# Mutating an antibody Fv against a DUF2188 domain protein

The target is a DUF2188 domain-containing protein from Xanthomonadaceae.

Target sequence: MAASTLRLIHNAGGWQLLDDGHPVFWFPERDKGLEIARLMADARNLNHGTATTVEAQNDDGIVETVAAFG

Starting Fv, with heavy (HC) and light (LC) chains each numbered sequentially: VH: QVQLVQSGAEVKKPGSSVKVSCKASGGTSIIQIINWVRQAPGQGLEWMGGIILIPDIVNYAQKFQGRVTITADKSTSTAYMELSSLRSEDTAVYYCARRDFIISSGRFYMVVWGQGTTVTVSS VL: QSVLTQPPSASGTPGQRVTISCSGSSSDIGIDGINWYQQLPGTAPKLLIYDSNKRQSGVPDRFSGSKSGTSASLAISGLQSEDEADYYCAAVNKVPSWLVFGGGIKLTVL

Predicted complex (target, then binder):
Amino acid sequence: MAASTLRLIHNAGGWQLLDDGHPVFWFPERDKGLEIARLMADARNLNHGTATTVEAQNDDGIVETVAAFG
Amino acid sequence: QVQLVQSGAEVKKPGSSVKVSCKASGGTSIIQIINWVRQAPGQGLEWMGGIILIPDIVNYAQKFQGRVTITADKSTSTAYMELSSLRSEDTAVYYCARRDFIISSGRFYMVVWGQGTTVTVSS
Amino acid sequence: QSVLTQPPSASGTPGQRVTISCSGSSSDIGIDGINWYQQLPGTAPKLLIYDSNKRQSGVPDRFSGSKSGTSASLAISGLQSEDEADYYCAAVNKVPSWLVFGGGIKLTVL
């Protein structure tokens, strides 16, 4: 099965969600962005069988895995 | 199938407010995004803001910040856009447009538009 | 200013192929994930193309989309009189906006 990645990065004073590299949303708050990303990842894995990883920048600007489904 | 039905046309005086509703019917999505877009006569499409119903996340275009309020009633699947301090240049057709997370594909694809609500601001 | 740029108008005759362009600004917005909307006179916009080159269900295959760099194109082959409409490109923006529209292009079928 193809794997997929949702990544949340700091941009433009807020948080940009990337879906396999494609911008899909911008959020003013990181926690709200993570909540949406986890919902997408869980649904993608549960209903489609696609293993999905959620990554996010931490306080140091480093991108790290924060959730994995499948 | 998802349909968006908007409230009817309005005629308003300068300085007043207008509140347009957008009711979704049919379909179910775990993530529902409603965007508000307006179009002045003979002009292009202009994004005003949007809302994600769950969790409650609102985002406004900078041009409208402070004048526009976007809300939703989850129990009736209805979104609202209120524009205050109306001016004649706010005369436009106001559209809601829905973008859904498509569970079967695991991605956002669908964009459905409401029929539009004409708001006329005149003295 | 971050905008998508479209020419203001285009024209063609029935049976021809017409290409409509959309280009991104210099602000790194890009045109990844470009959508194309058709707006017939007096009606709400309708999605034609999503993710730059994928046709929405029910859209005839004579409509196609592509992109190269910061430019995107909508091509209409076998042009028909009912294709006379305004066409908008739209993108997800890296700045706070959720949607950015091009200025629109009026297509006239002669």

All structures and outcomes here are computed predictions, untested by experiment.

## HC D to S at position 56 and I to F at 103; LC D to H at 51 and P to I at 96

In the starting design, HC I103 rests against target N47 and LC P96 against target W26. HC D56 grazes target K32, and LC D51 has no lasting contact.

Predicted binding is reduced. The candidate cannot be placed reliably, so contacts offer no explanation.

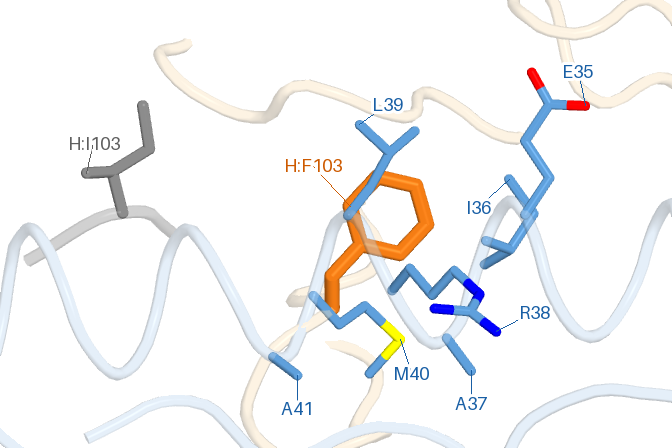
HC I to F at position 103, overlaid on the earlier pose, with the old side chain gray, the new one orange and target residues E35 to A41 blue. Dashes in these pictures mark polar contacts in a single prediction; the text follows the consensus of the predictions, so the two can differ.

## HC I to T at position 33, P to L at 55, I to M at 57 and R to S at 107

HC I33 touches target F25, HC P55 and I57 together cover target F27, K32, E35 and I36, and HC R107 brushes target R44.

The mutations reduce predicted binding. HC T33 keeps its partner, but HC L55 loses target K32, HC M57 loses target I36, and LC W98 loses its hydrogen bond to the target W26 backbone. These losses may outweigh the contacts that HC F101 gains.

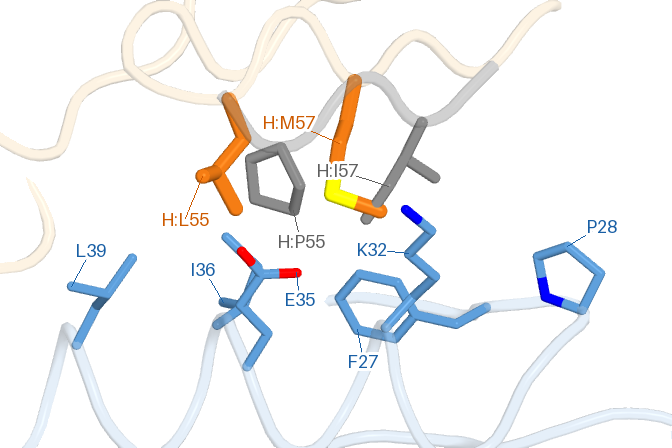
HC P to L at position 55 and I to M at 57, with target F27, K32, E35 and I36.

## HC I to E at position 103; LC P to S at 96

Polar residues replace the nonpolar partners of target N47 and W26, respectively.

Predicted binding falls sharply, and no dependable pose emerges. The cost of partly burying a charge is one possible cause.

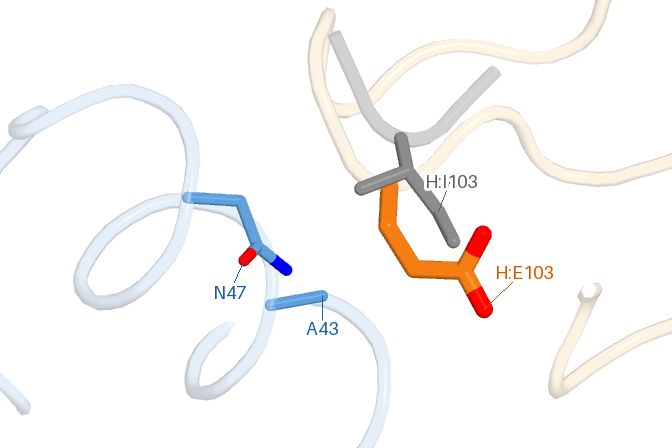
HC I to E at position 103, with target A43 and N47.

## HC S to E at position 104; LC G to S at 33

The backbone of HC S104 hydrogen-bonds to target H48, while LC G33 has no regular partner.

Predicted binding is essentially unchanged, and the starting design remains the current lead. HC E104 now lies against target H48 and HC P55 loses target K32, apparently an even exchange.

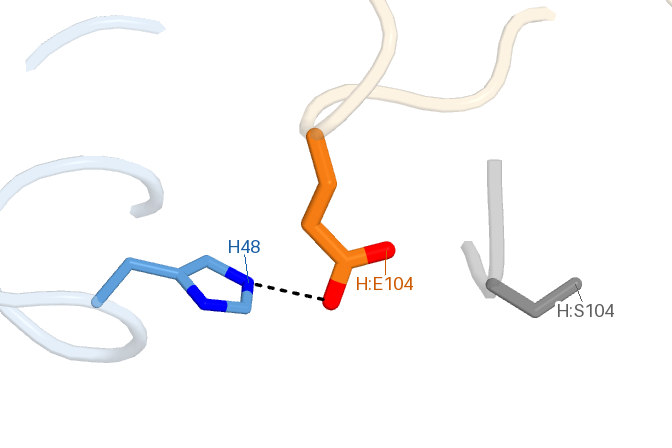
HC S to E at position 104 beside target H48, with the old binder overlaid on the new pose.

## HC I to V at position 52, I to F at 57 and S to P at 105; LC V to L at 92

HC I52 and I57 share target I36 and between them reach target F25, F27 and K32. HC S105 skims target H48, and LC V92 target V24.

A large reduction in predicted binding follows. The pose is uncertain, though reshaping two nonpolar contacts or stiffening a loop with proline could spoil the fit.

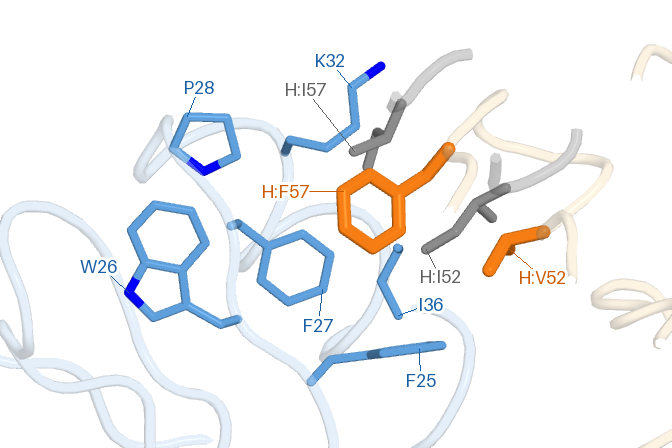
HC I to F at position 57 and I to V at 52, with target F25, F27, K32 and I36.

## HC P to Y at position 55; LC P to W at 96

HC P55 sits on the target helix at K32, E35 and I36, and LC P96 on the target strand at W26.

Predicted binding is greatly reduced, with no reliable placement. Large aromatics may not fit where the compact prolines do.

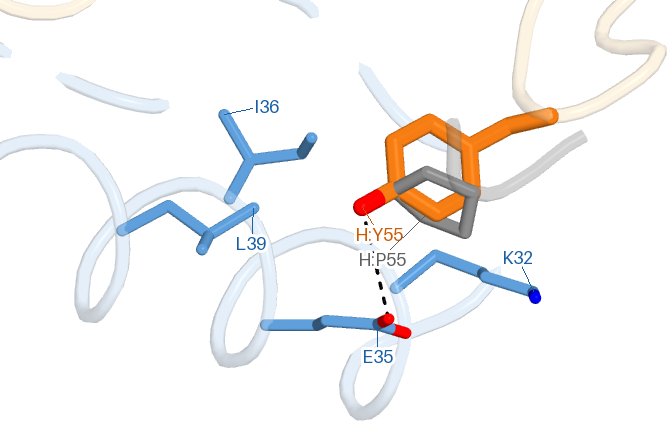
HC P to Y at position 55, with target K32, E35, I36 and L39.

## HC I to Y at position 33; LC K to Y at 94, P to W at 96 and W to I at 98

HC I33 and LC W98 both contact target F25. Target W26 meets LC P96, faintly LC K94, and through a backbone hydrogen bond LC W98.

Predicted binding drops steeply. No pose is trustworthy, but isoleucine cannot supply tryptophan's side-chain hydrogen bond, which may contribute.

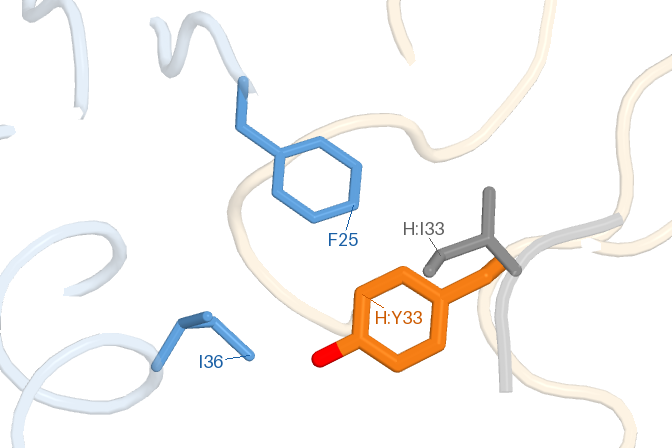
HC I to Y at position 33, overlaid on the earlier pose, with target F25 and I36.

## HC P to L at position 55 and I to E at 103; LC K to S at 94 and P to S at 96

HC P55 and I103 touch helical target residues, including I36 and N47. LC P96 and, marginally, LC K94 meet target W26.

This candidate has reduced predicted binding. Its pose is unresolved, leaving the cause open.

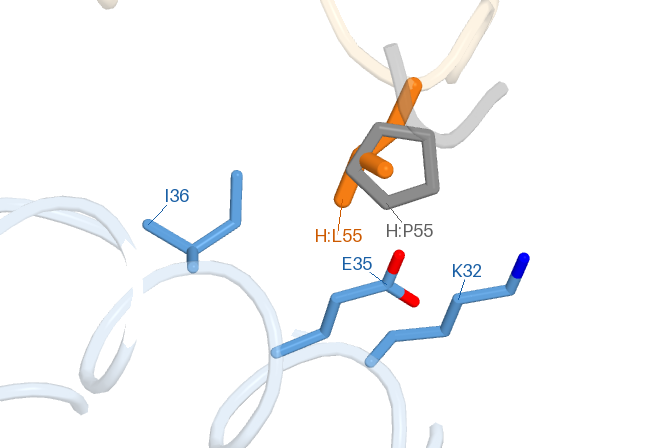
HC P to L at position 55, with target K32, E35 and I36.

## HC F to Y at position 101; LC V to Y at 92, P to S at 96 and W to E at 98

HC F101 leans on target M40 and A43, while the three LC residues lie along target V24 to W26.

Predicted binding is much reduced, without a credible pose. A carboxylate in place of tryptophan would probably suit target F25 poorly.

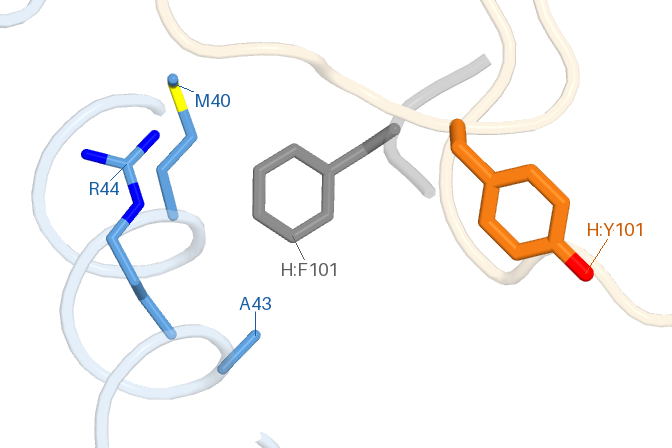
HC F to Y at position 101, overlaid on the earlier pose, with target M40, A43 and R44.

## HC F to I at position 101; LC P to I at 96

Branched side chains replace the HC ring on target M40 and A43 and the LC ring on target W26.

The loss in predicted binding is large and the placement uncertain. Both sites stay nonpolar, suggesting that shape matters too.

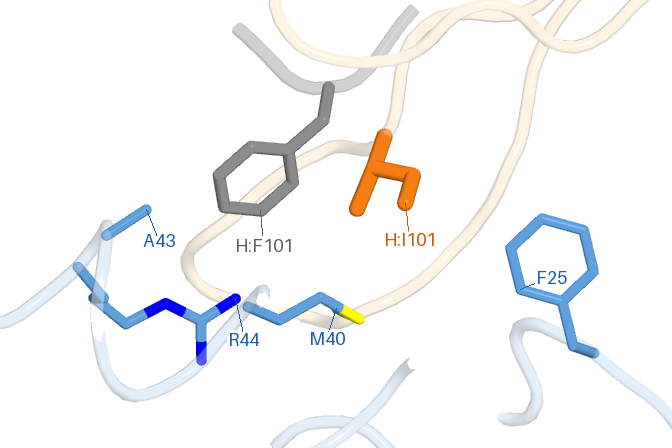
HC F to I at position 101, overlaid on the earlier pose, with target F25, M40 and A43.

## HC R to T at position 99 and G to I at 106

HC R99 just reaches target V24, and the HC G106 backbone hydrogen-bonds to target R44.

Predicted binding improves, and this candidate becomes the current lead. HC I106 bridges target F25 and M40, HC I103 gains target L39, and the HC S104 backbone takes up the bond to target R44. HC T99 makes no stable contact. Covering nonpolar surface between strand and helix is the likely benefit, although neither mutation is tested alone.

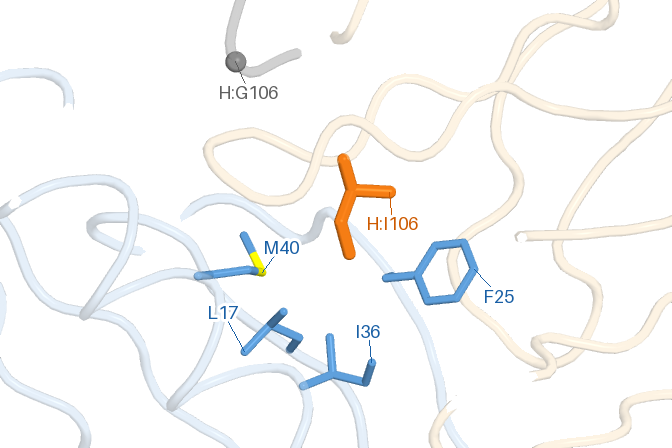
HC G to I at position 106, with target F25 and M40 and the old binder overlaid on the new pose.

## HC I to V at position 31 and I to G at 103

In the current lead, HC I31 has no persistent contact, while HC I103 covers target L39 and A43.

Predicted binding is strongly reduced, and the pose becomes unreliable. Glycine may cost packing and loosen the loop, with nothing here to compensate.

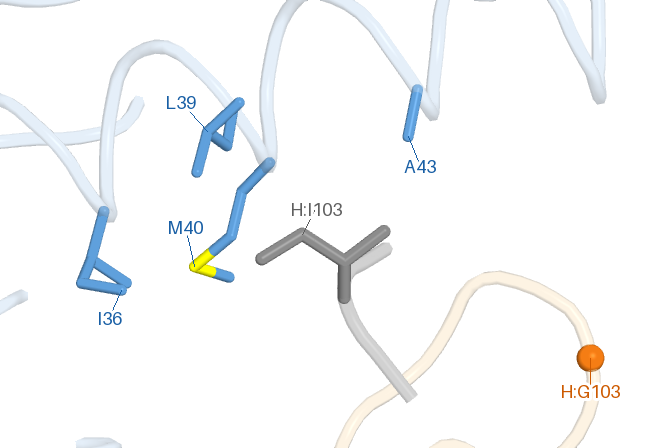
HC I to G at position 103, overlaid on the earlier pose, with target L39 and A43.

## HC P to L at position 55 and I to M at 57; LC K to S at 94 and W to E at 98

The HC pair covers target F27, K32, E35 and I36. LC W98 engages target F25 and the W26 backbone, while LC K94 has no firm contact.

Together these greatly reduce predicted binding. No clear pose results, but losing the tryptophan's packing and hydrogen bond is a plausible contributor.

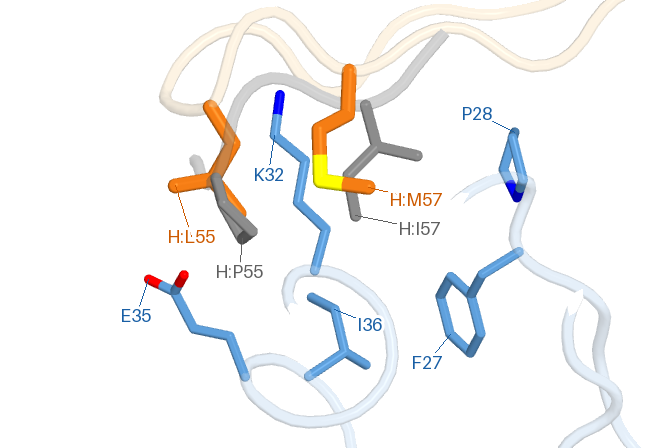
HC I to M at position 57 and P to L at 55, overlaid on the earlier pose, with target F27, K32, E35 and I36.

## HC I to G at position 103, S to E at 104 and F to N at 108; LC V to Y at 92

HC I103 contacts target L39 and A43, HC S104 target A43 and R44, and HC F108 target F25. LC V92 lacks a steady partner.

Predicted binding is improved, and all four mutations enter the current lead. HC E104 keeps serine's contacts and adds hydrogen bonds to target N47 and H48, while LC I31 gains target H22. HC G103 only grazes the helix, and neither HC N108 nor LC Y92 holds a contact.

This glutamate and glycine each appeared earlier without benefit, so context seems to matter. Glycine may let the altered loop bring the carboxylate to its partners.

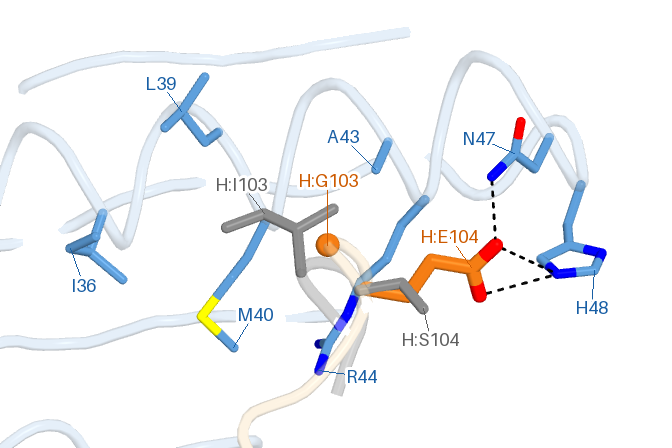
HC S to E at position 104 and I to G at 103, with target A43, R44, N47 and H48.

## HC S to E at position 105; LC Y to M at 92, V to Y at 95 and P to V at 96

HC S105 lightly touches target M40 and R44. LC V95 meets target Q16 and W26, LC P96 also meets that tryptophan, and LC Y92 is unengaged.

Predicted binding stays about level, so the current lead stands. HC E105 remains peripheral, LC M92 gains target F25, and target W26 keeps LC V96 but loses LC Y95. LC N93 loses its hydrogen bond to target P23 as LC K94 gains one to target Q16. The changes appear to cancel.

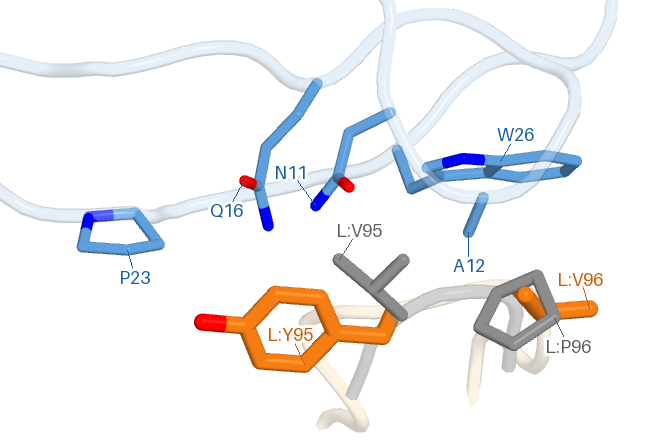
LC V to Y at position 95 and P to V at 96, with target Q16, P23 and W26.

## HC I to S at position 106; LC K to S at 94

HC I106 spans target F25 and M40, whereas LC K94 has no consistent contact.

Predicted binding is sharply reduced. HC S106 hydrogen-bonds to target D19 and touches target V24 and M40, but gives up target F25. Since LC S94 also stays unengaged, the lost nonpolar bridge is the likelier cause.

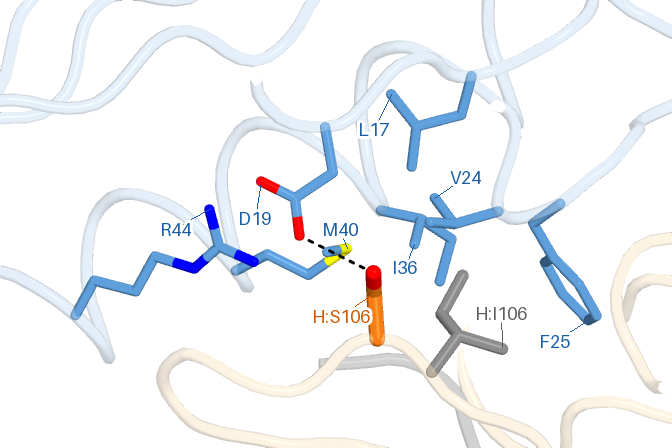
HC I to S at position 106, with target D19, V24, F25 and M40.

## The final design and what the target favors

The best design carries HC R to T at position 99, I to G at 103, S to E at 104, G to I at 106 and F to N at 108, plus LC V to Y at 92. Its predicted binding is greatly improved over the start, and its interface is modelled with moderate confidence.

Final sequence: VH: QVQLVQSGAEVKKPGSSVKVSCKASGGTSIIQIINWVRQAPGQGLEWMGGIILIPDIVNYAQKFQGRVTITADKSTSTAYMELSSLRSEDTAVYYCARTDFIGESIRNYMVVWGQGTTVTVSS VL: QSVLTQPPSASGTPGQRVTISCSGSSSDIGIDGINWYQQLPGTAPKLLIYDSNKRQSGVPDRFSGSKSGTSASLAISGLQSEDEADYYCAAYNKVPSWLVFGGGIKLTVL

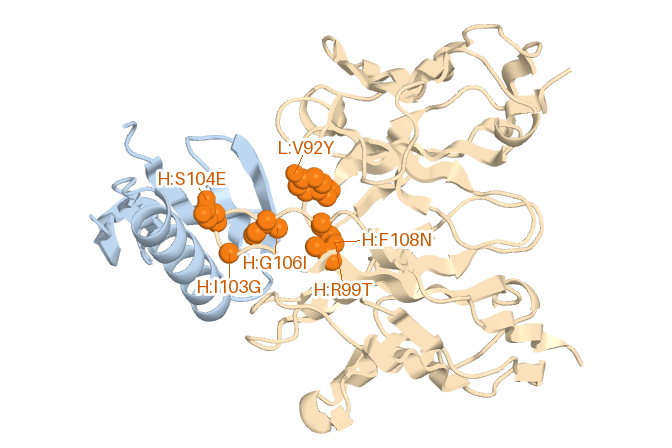
The final complex, with the target pale blue, the binder pale orange and side chains that differ from the start as orange spheres.

The predictions favor nonpolar cover for target F25, supplied by HC I33, I52 and I106 and LC W98. HC I106 also reaches target M40, and LC W98 hydrogen-bonds to the target W26 backbone. HC P55 and I57 suit the surface around target I36, and compact LC V95 and P96 suit target W26, with valine tolerated at LC 96 in one combination. At the polar edge, target N47 and H48 favor a hydrogen-bonding glutamate at HC 104, apparently only when its loop is suitably arranged.

The predictions argue against serine at HC 106, replacing LC W98, and bulky aromatics at HC 33, 55 and 57 or LC 96, though each warning comes from mutations made in combination.